Substitutions in a nanobody against a Coriobacteriales NADPH-dependent FMN reductase-like domain-containing protein

Target sequence: MCKANGTKEAIATKADEGATDARKKLLFIVGSLRAGSFNRVLADYAAHVVGDRAQVDYLDYSDVPFMDEDIEFPAPASVERMRRQVDEADGVWIFTPEYNFSYPAALKNVLDWLSRPQVAGDHDAAVSLTDMPVAISGAGGKNACANVRRQLVDLLNYVEATVVGGEGEGFVLPAAAWTEGVYEAPEWDKTRIAMQAEDLLAATER

Starting nanobody, numbered sequentially along the chain: DVQLQASGGGSVQAGGSLRLSCVASQNLAYFIVMGWYRQVPGSQRERVALIDEQHTDYAGSVEGRFTISRDNAKNSIYLQMNNLKPEDSAVYYCRAVSDKTYWGQGTQVTVSS

Structure prediction before any mutation:
Amino acid sequence: MCKANGTKEAIATKADEGATDARKKLLFIVGSLRAGSFNRVLADYAAHVVGDRAQVDYLDYSDVPFMDEDIEFPAPASVERMRRQVDEADGVWIFTPEYNFSYPAALKNVLDWLSRPQVAGDHDAAVSLTDMPVAISGAGGKNACANVRRQLVDLLNYVEATVVGGEGEGFVLPAAAWTEGVYEAPEWDKTRIAMQAEDLLAATER
Amino acid sequence: DVQLQASGGGSVQAGGSLRLSCVASQNLAYFIVMGWYRQVPGSQRERVALIDEQHTDYAGSVEGRFTISRDNAKNSIYLQMNNLKPEDSAVYYCRAVSDKTYWGQGTQVTVSS
Repeated sequence: MCKANGTKEAIATKADEGATDARKKLLFIVGSLRAGSFNRVLADYAAHVVGDRAQVDYLDYSDVPFMDEDIEFPAPASVERMRRQVDEADGVWIFTPEYNFSYPAALKNVLDWLSRPQVAGDHDAAVSLTDMPVAISGAGGKNACANVRRQLVDLLNYVEATVVGGEGEGFVLPAAAWTEGVYEAPEWDKTRIAMQAEDLLAATER
Repeated sequence: DVQLQASGGGSVQAGGSLRLSCVASQNLAYFIVMGWYRQVPGSQRERVALIDEQHTDYAGSVEGRFTISRDNAKNSIYLQMNNLKPEDSAVYYCRAVSDKTYWGQGTQVTVSS
């Protein structure tokens, strides 16, 4: 049975109009999954700053397996779900700690999957991050996640994402975060997040 | 509507100094942050310095050579650029941020060796 693609899509679009949200979609990727993640606290503040100007969702990747060419085709369901979240986004904002001068392993695994061809042998096809506006933030120790932020720029440029604001912003966690597990961003950090939000939102309108 | 007027660019030999000015059409308290950016043709705008009422921040490439300041009475920010190098040559833009971003028209800085 041949599918009347245009007609069914038009009918489905019409039926879905009452649930449609016309706002841009921002996808936040938090590079640490632990409870009490300070980068999640930063991301939550960024979501507050964005407010109702965009839909904000968080990448769901806790069940994504290690990237392995033996399971690449067909992709695991969790990888397909993750790719769909990225494909549906109008902009991405990464909030990551720096582990051992580099990416957290879980974040790197996400990026490895997102850089792979979605069709076997089609290495020239765009990936989910191609042309995606991406902003970078990192909260951590005294180096303010400088190494992972620089590495992210290199990776994102390679997959032809649109890096917004270069290496982005690095945030040094205050003493209370390390000693008491409480992160309240200083006002200057909040101002820099607000600046990043404006730049990312503007980039989604292009 | 907010307007930003940048001025003070020009040509100077390496080691020289220039001072840029940016006058806003609004009281500076209206903005959460202001700053200077620069752009070489074919590249993205690069952040040079930021300022709010209590804080400054500088790109590593200019730290120690450039100083950002503000004068609330004149609705202005400034960039004092000392020990200029040929790689500082660019169009310099002032920026002000509130609930949206405002850009000045830019002023050319050319540093000859």

All structures and binding changes below were predicted by a computational model, and none was observed experimentally.

Design 1 introduced Asp52His+His55Asn+Asp57Glu into the starting nanobody, which served as the first template. In the binder's CDR2, Asp52 and His55 lay against target Trp188, and Asp57 only grazed it. With these substitutions present, the predicted hold on the target loosened greatly. The model could not place the binder reliably, so there were no new contacts to read and no single substitution could be blamed.

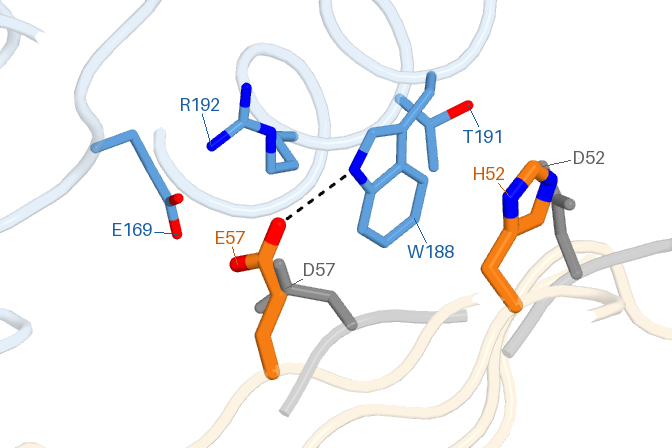
Asp57Glu and Asp52His near target Glu169, Trp188, Thr191 and Arg192, with old side chains in gray, new ones in orange and target residues in blue. These views use one predicted model apiece and draw its polar contacts as dashes; the text follows the consensus of the predictions, so the two can differ.

Design 2 carried Leu50Phe+His55Tyr+Asp57Leu, all in CDR2. Binder Leu50 had rested on target Trp188 and Met195, while the other two residues bordered Trp188. This variant was predicted to bind far more loosely than the template, and its position on the target was uncertain. The larger, more hydrophobic side chains may have crowded the tryptophan, but their effects could not be separated.

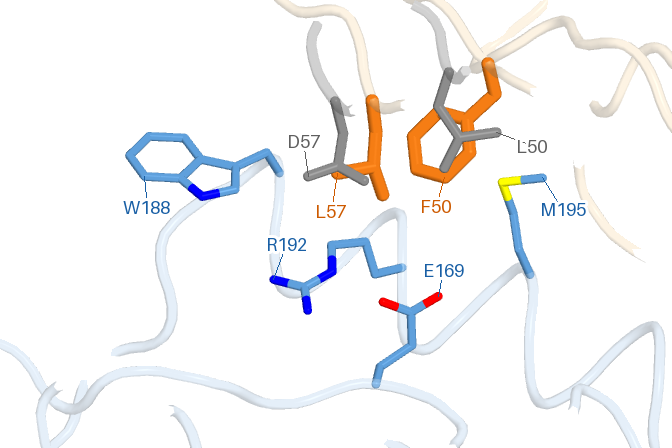
Leu50Phe and Asp57Leu with target Glu169, Trp188, Arg192 and Met195.

Design 3 made the CDR1 substitution Val33Ser, replacing a side chain that contacted target Trp188 and Thr191. The serine variant was a much weaker predicted binder than the template and had no dependable binding mode. Serine is both smaller and more polar than valine, and a hydroxyl may have been a poor neighbour for the indole ring.

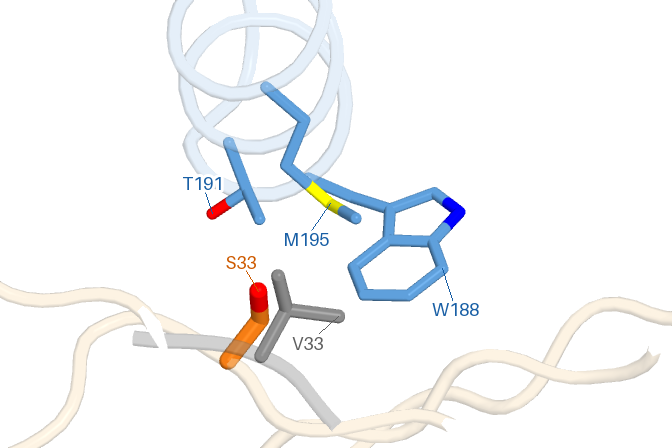
Val33Ser with target Trp188, Thr191 and Met195.

Design 4 tested Leu50Thr alone, at the binder position that spanned target Trp188 and Met195. Its computed binding was far weaker than the template's, and no trustworthy complex emerged. A short, partly polar threonine probably could not cover these two hydrophobic side chains as leucine had.

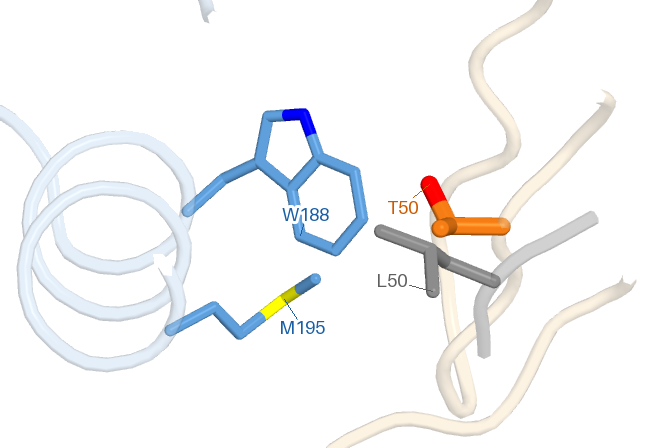
Leu50Thr with target Trp188 and Met195.

Design 5 was Arg95Ala in CDR3, where the arginine had formed a salt bridge with target Asp199. With alanine in place, the modelled grip slackened sharply, and the binder's placement became unreliable. Losing both the positive charge and the reach to the acidic target residue was the likely cause.

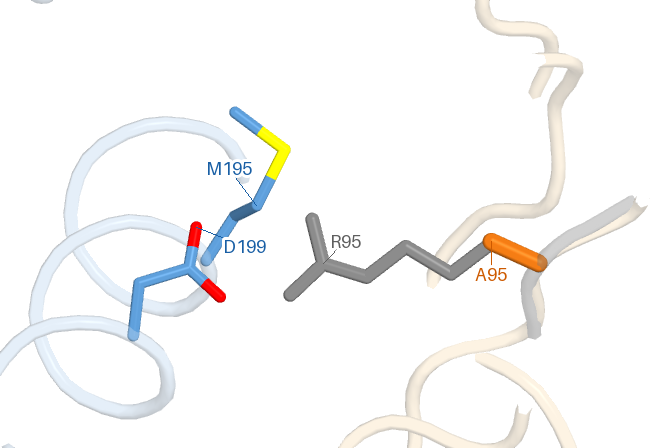
Arg95Ala, laid onto the earlier design's pose, with target Met195 and Asp199.

Design 6 carried His55Leu, changing a binder residue that sat against target Trp188. It was predicted to bind much more loosely than the template, again without a well-defined complex. Leucine often suits a tryptophan surface, so the result suggested that this loop position needed a polar side chain. The starting nanobody remained the template.

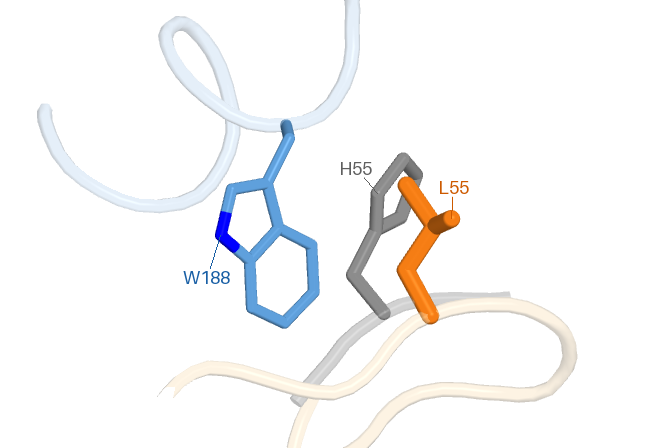
His55Leu beside target Trp188.

Design 7 combined Tyr30Ser+His55Asn+Lys100Gly. Binder Tyr30 in CDR1 had no persistent target contact, His55 touched target Trp188, and Lys100 in CDR3 just brushed target Glu198. The combination gave a stronger predicted binder and became the template. Ser30 stayed clear of the target, Asn55 kept the Trp188 contact, and the backbone of Gly100 hydrogen-bonded to Glu198. Binder Ile32 also reached target Thr191 and Ala194, and binder Val33 reached target Met195. Glycine may have let the loop settle closer to the target helix, although no substitution could be credited individually. Asn55 had also been part of design 1, so it was evidently compatible with a good predicted complex in different company.

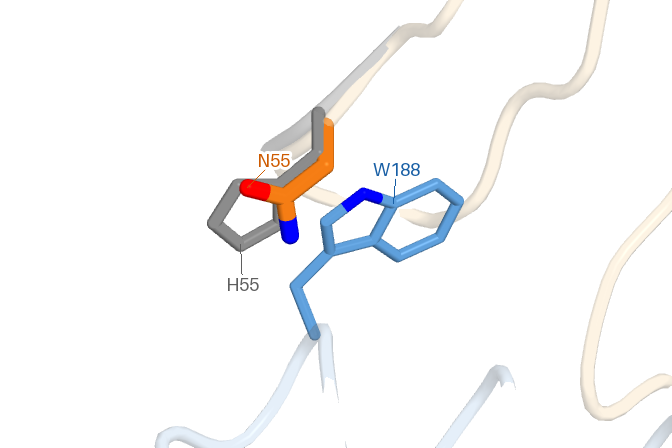
His55Asn beside target Trp188.

Design 8 added Asp52Asn, at another CDR2 residue lying against target Trp188. Computed binding was stronger than the template's, and the substitution was carried forward. Asn52 kept the contact, and binder Gln44 in the framework gained a hydrogen bond to the backbone of target Val163. Asparagine has nearly the shape of aspartate without its charge, so it was probably cheaper to shield from water against the indole.

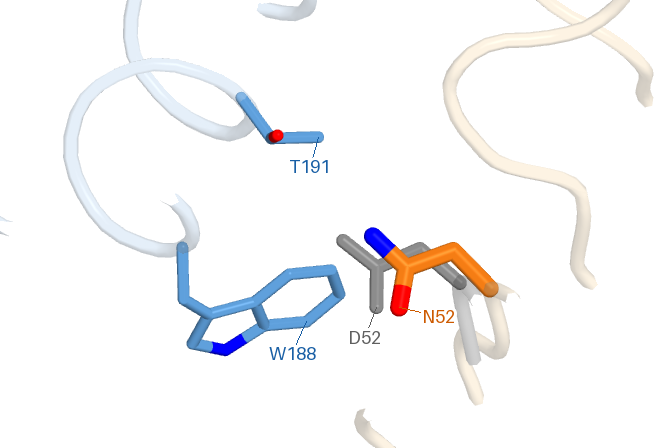
Asp52Asn with target Trp188 and Thr191.

Design 9 made the opposite exchange nearby, Asn55Asp, where the binder's asparagine touched target Trp188. With aspartate there, the predicted hold loosened, and the template was kept. Asp55 still touched the tryptophan, but the hydrogen bond from binder Gln44 to target Val163 disappeared. A carboxylate held close to the backbone on a short side chain may have sat uneasily beside the ring.

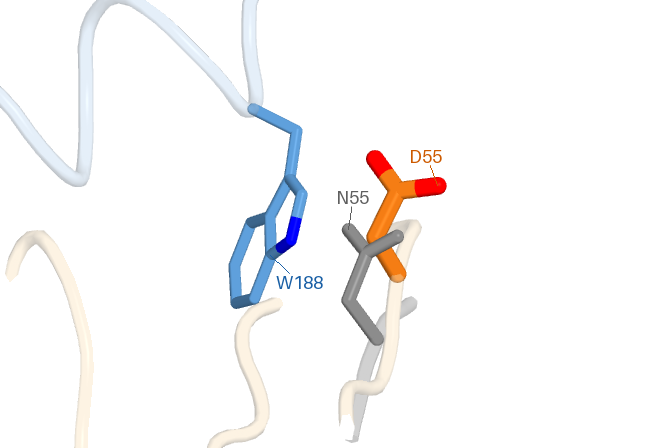
Asn55Asp beside target Trp188.

Design 10 introduced Val97Tyr in CDR3, where the valine had rested on target Met195 and Glu198. This variant was predicted to bind far more tightly and became the template. The binder shifted, and Tyr97 lay across target Thr191 and Met195. Binder Gln44 gave up its hydrogen bond to the target Val163 backbone, instead contacting target Thr162 and hydrogen-bonding to target Arg206. Binder Leu50 moved from Met195 to target Arg192, and the hydrogen bond between binder Gly100 and Glu198 was lost. The broad ring probably covered the helix better than valine, though some of the gain may have come from the repositioning as a whole.

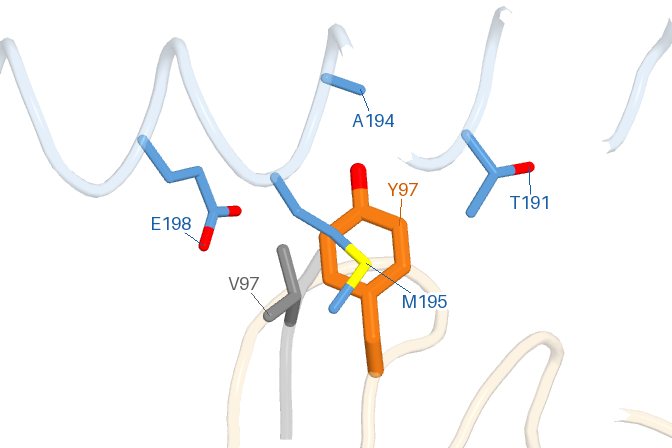
Val97Tyr with target Thr191, Ala194, Met195 and Glu198.

Design 11 was Arg95Leu. In this template, binder Arg95 leaned on target Met195 and formed salt bridges with target Glu198 and Asp199. The leucine variant was a weaker predicted binder and was dropped. Leu95 kept only the Met195 contact, and the binder shifted. Binder Tyr37 now touched and hydrogen-bonded to Asp199, and binder Leu50 returned from target Arg192 to Met195. Binder Tyr97 left target Thr191, and the backbone of binder Gly60 lost a hydrogen bond to target Glu167. Together with design 5, this suggested that the arginine's charge mattered and that hydrophobic contact could not replace it.

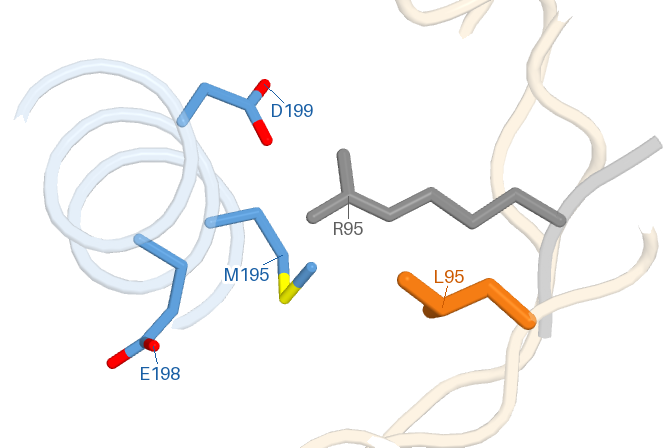
Arg95Leu with target Met195, Glu198 and Asp199.

Design 12 tested Asn55Glu, again at the binder asparagine next to target Trp188. Its computed binding was on par with the template's, and Asn55 was retained. Glu55 preserved the contact. Negative charge alone therefore did not seem to explain design 9. The longer glutamate may have carried its carboxylate out toward water, but the contacts did not distinguish the two acids, and the templates differed.

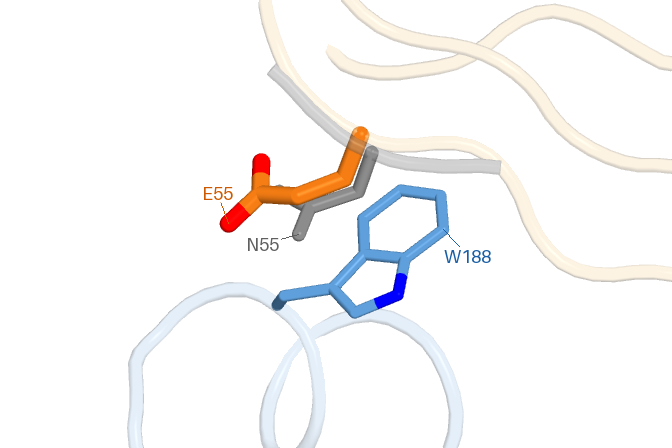
Asn55Glu beside target Trp188.

Design 13 carried Val33Ala, shortening a binder side chain that now touched target Trp188, Thr191 and Met195. With alanine present, the predicted hold stayed about the same, and the template was unchanged. Ala33 reached only Trp188, while binder Leu50 picked up Met195 and binder Asp57 came to rest against target Arg192. The bond from binder Gly60 to target Glu167 was lost, as were the links from binder Arg95 and Thr101 to target Glu198. The new contacts may have offset these losses. Since alanine was tolerated, the serine in design 3 may have suffered more from polarity than from size, or the earlier template may simply have been less forgiving.

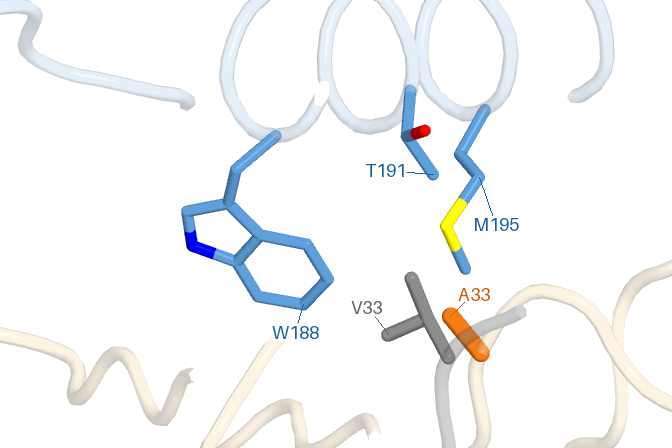
Val33Ala with target Trp188, Thr191 and Met195.

Design 14 made Tyr97Trp, enlarging the binder ring that covered target Thr191 and Met195. It was predicted to bind about as tightly as the template, and tyrosine was kept. Trp97 held those contacts, extended to target Ala194 and hydrogen-bonded to target Glu198. The site apparently accepted either aromatic residue, and the added contacts brought no clear computed benefit.

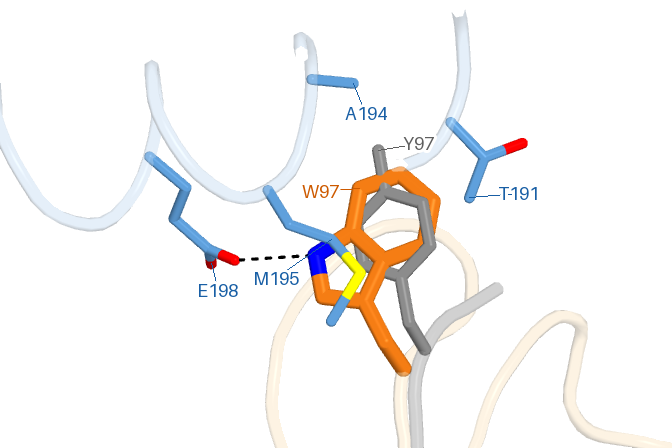
Tyr97Trp with target Thr191, Ala194, Met195 and Glu198.

Design 15 was Thr101Ala in CDR3, removing a side chain at a position that hydrogen-bonded to target Glu198. The alanine variant was a weaker predicted binder than the template and was not kept. Ala101 had no lasting target contact. The salt bridge from binder Arg95 to Glu198 also went, along with the contacts of binder Gly60 with target Glu167 and binder Tyr97 with target Thr191, while binder Leu50 regained target Met195. The hydroxyl may have helped seat CDR3 on the helix. However, design 13 had lost the same Glu198 links with little predicted cost, so those losses alone did not explain the result.

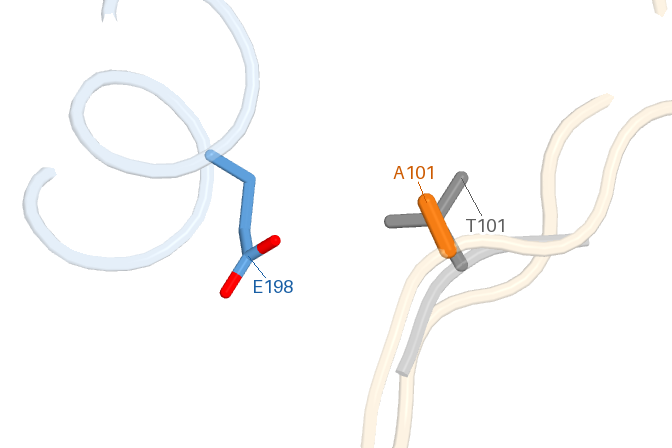
Thr101Ala beside target Glu198.

The best design overall was design 10, carrying Tyr30Ser+Asp52Asn+His55Asn+Val97Tyr+Lys100Gly. Its predicted binding was far stronger than that of the starting nanobody, and its interface was modelled with confidence.

Final sequence: DVQLQASGGGSVQAGGSLRLSCVASQNLASFIVMGWYRQVPGSQRERVALINEQNTDYAGSVEGRFTISRDNAKNSIYLQMNNLKPEDSAVYYCRAYSDGTYWGQGTQVTVSS

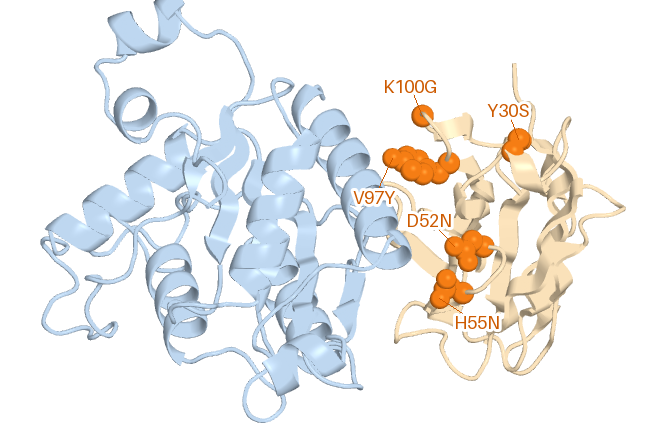
The whole final complex, with the target in pale blue, the binder in pale orange and the side chains that differ from the start as orange spheres.

The predictions favored a binder that covered the target helix from Trp188 to Asp199 with nonpolar contacts and paired with its acidic end. Around target Trp188, they favored leucine at binder position 50, a small nonpolar residue at 33 and neutral asparagine at 52. Position 55 suited asparagine, with glutamate comparable. Over target Thr191 and Met195, an aromatic residue at binder position 97 gave the largest predicted gain, and tyrosine was enough. Target Glu198 and Asp199 called for arginine at binder position 95, supported by threonine at 101.

Further contacts in the final model were not tested individually. Binder Gln44 met target Thr162, Val163 and Arg206, and the backbones of binder Arg45 and Gly60 hydrogen-bonded to target Gly165 and Glu167, respectively. Binder Arg47 paired with target Glu169 and binder Asp57 with target Arg192, although each also sat near a like charge.

On the templates tried, the predictions disfavored serine at binder position 33, threonine at 50, leucine or aspartate at 55, alanine or leucine at 95, and alanine at 101. Both triple substitutions confined to CDR2 also fared very poorly, which argued for small changes, made one at a time, around target Trp188.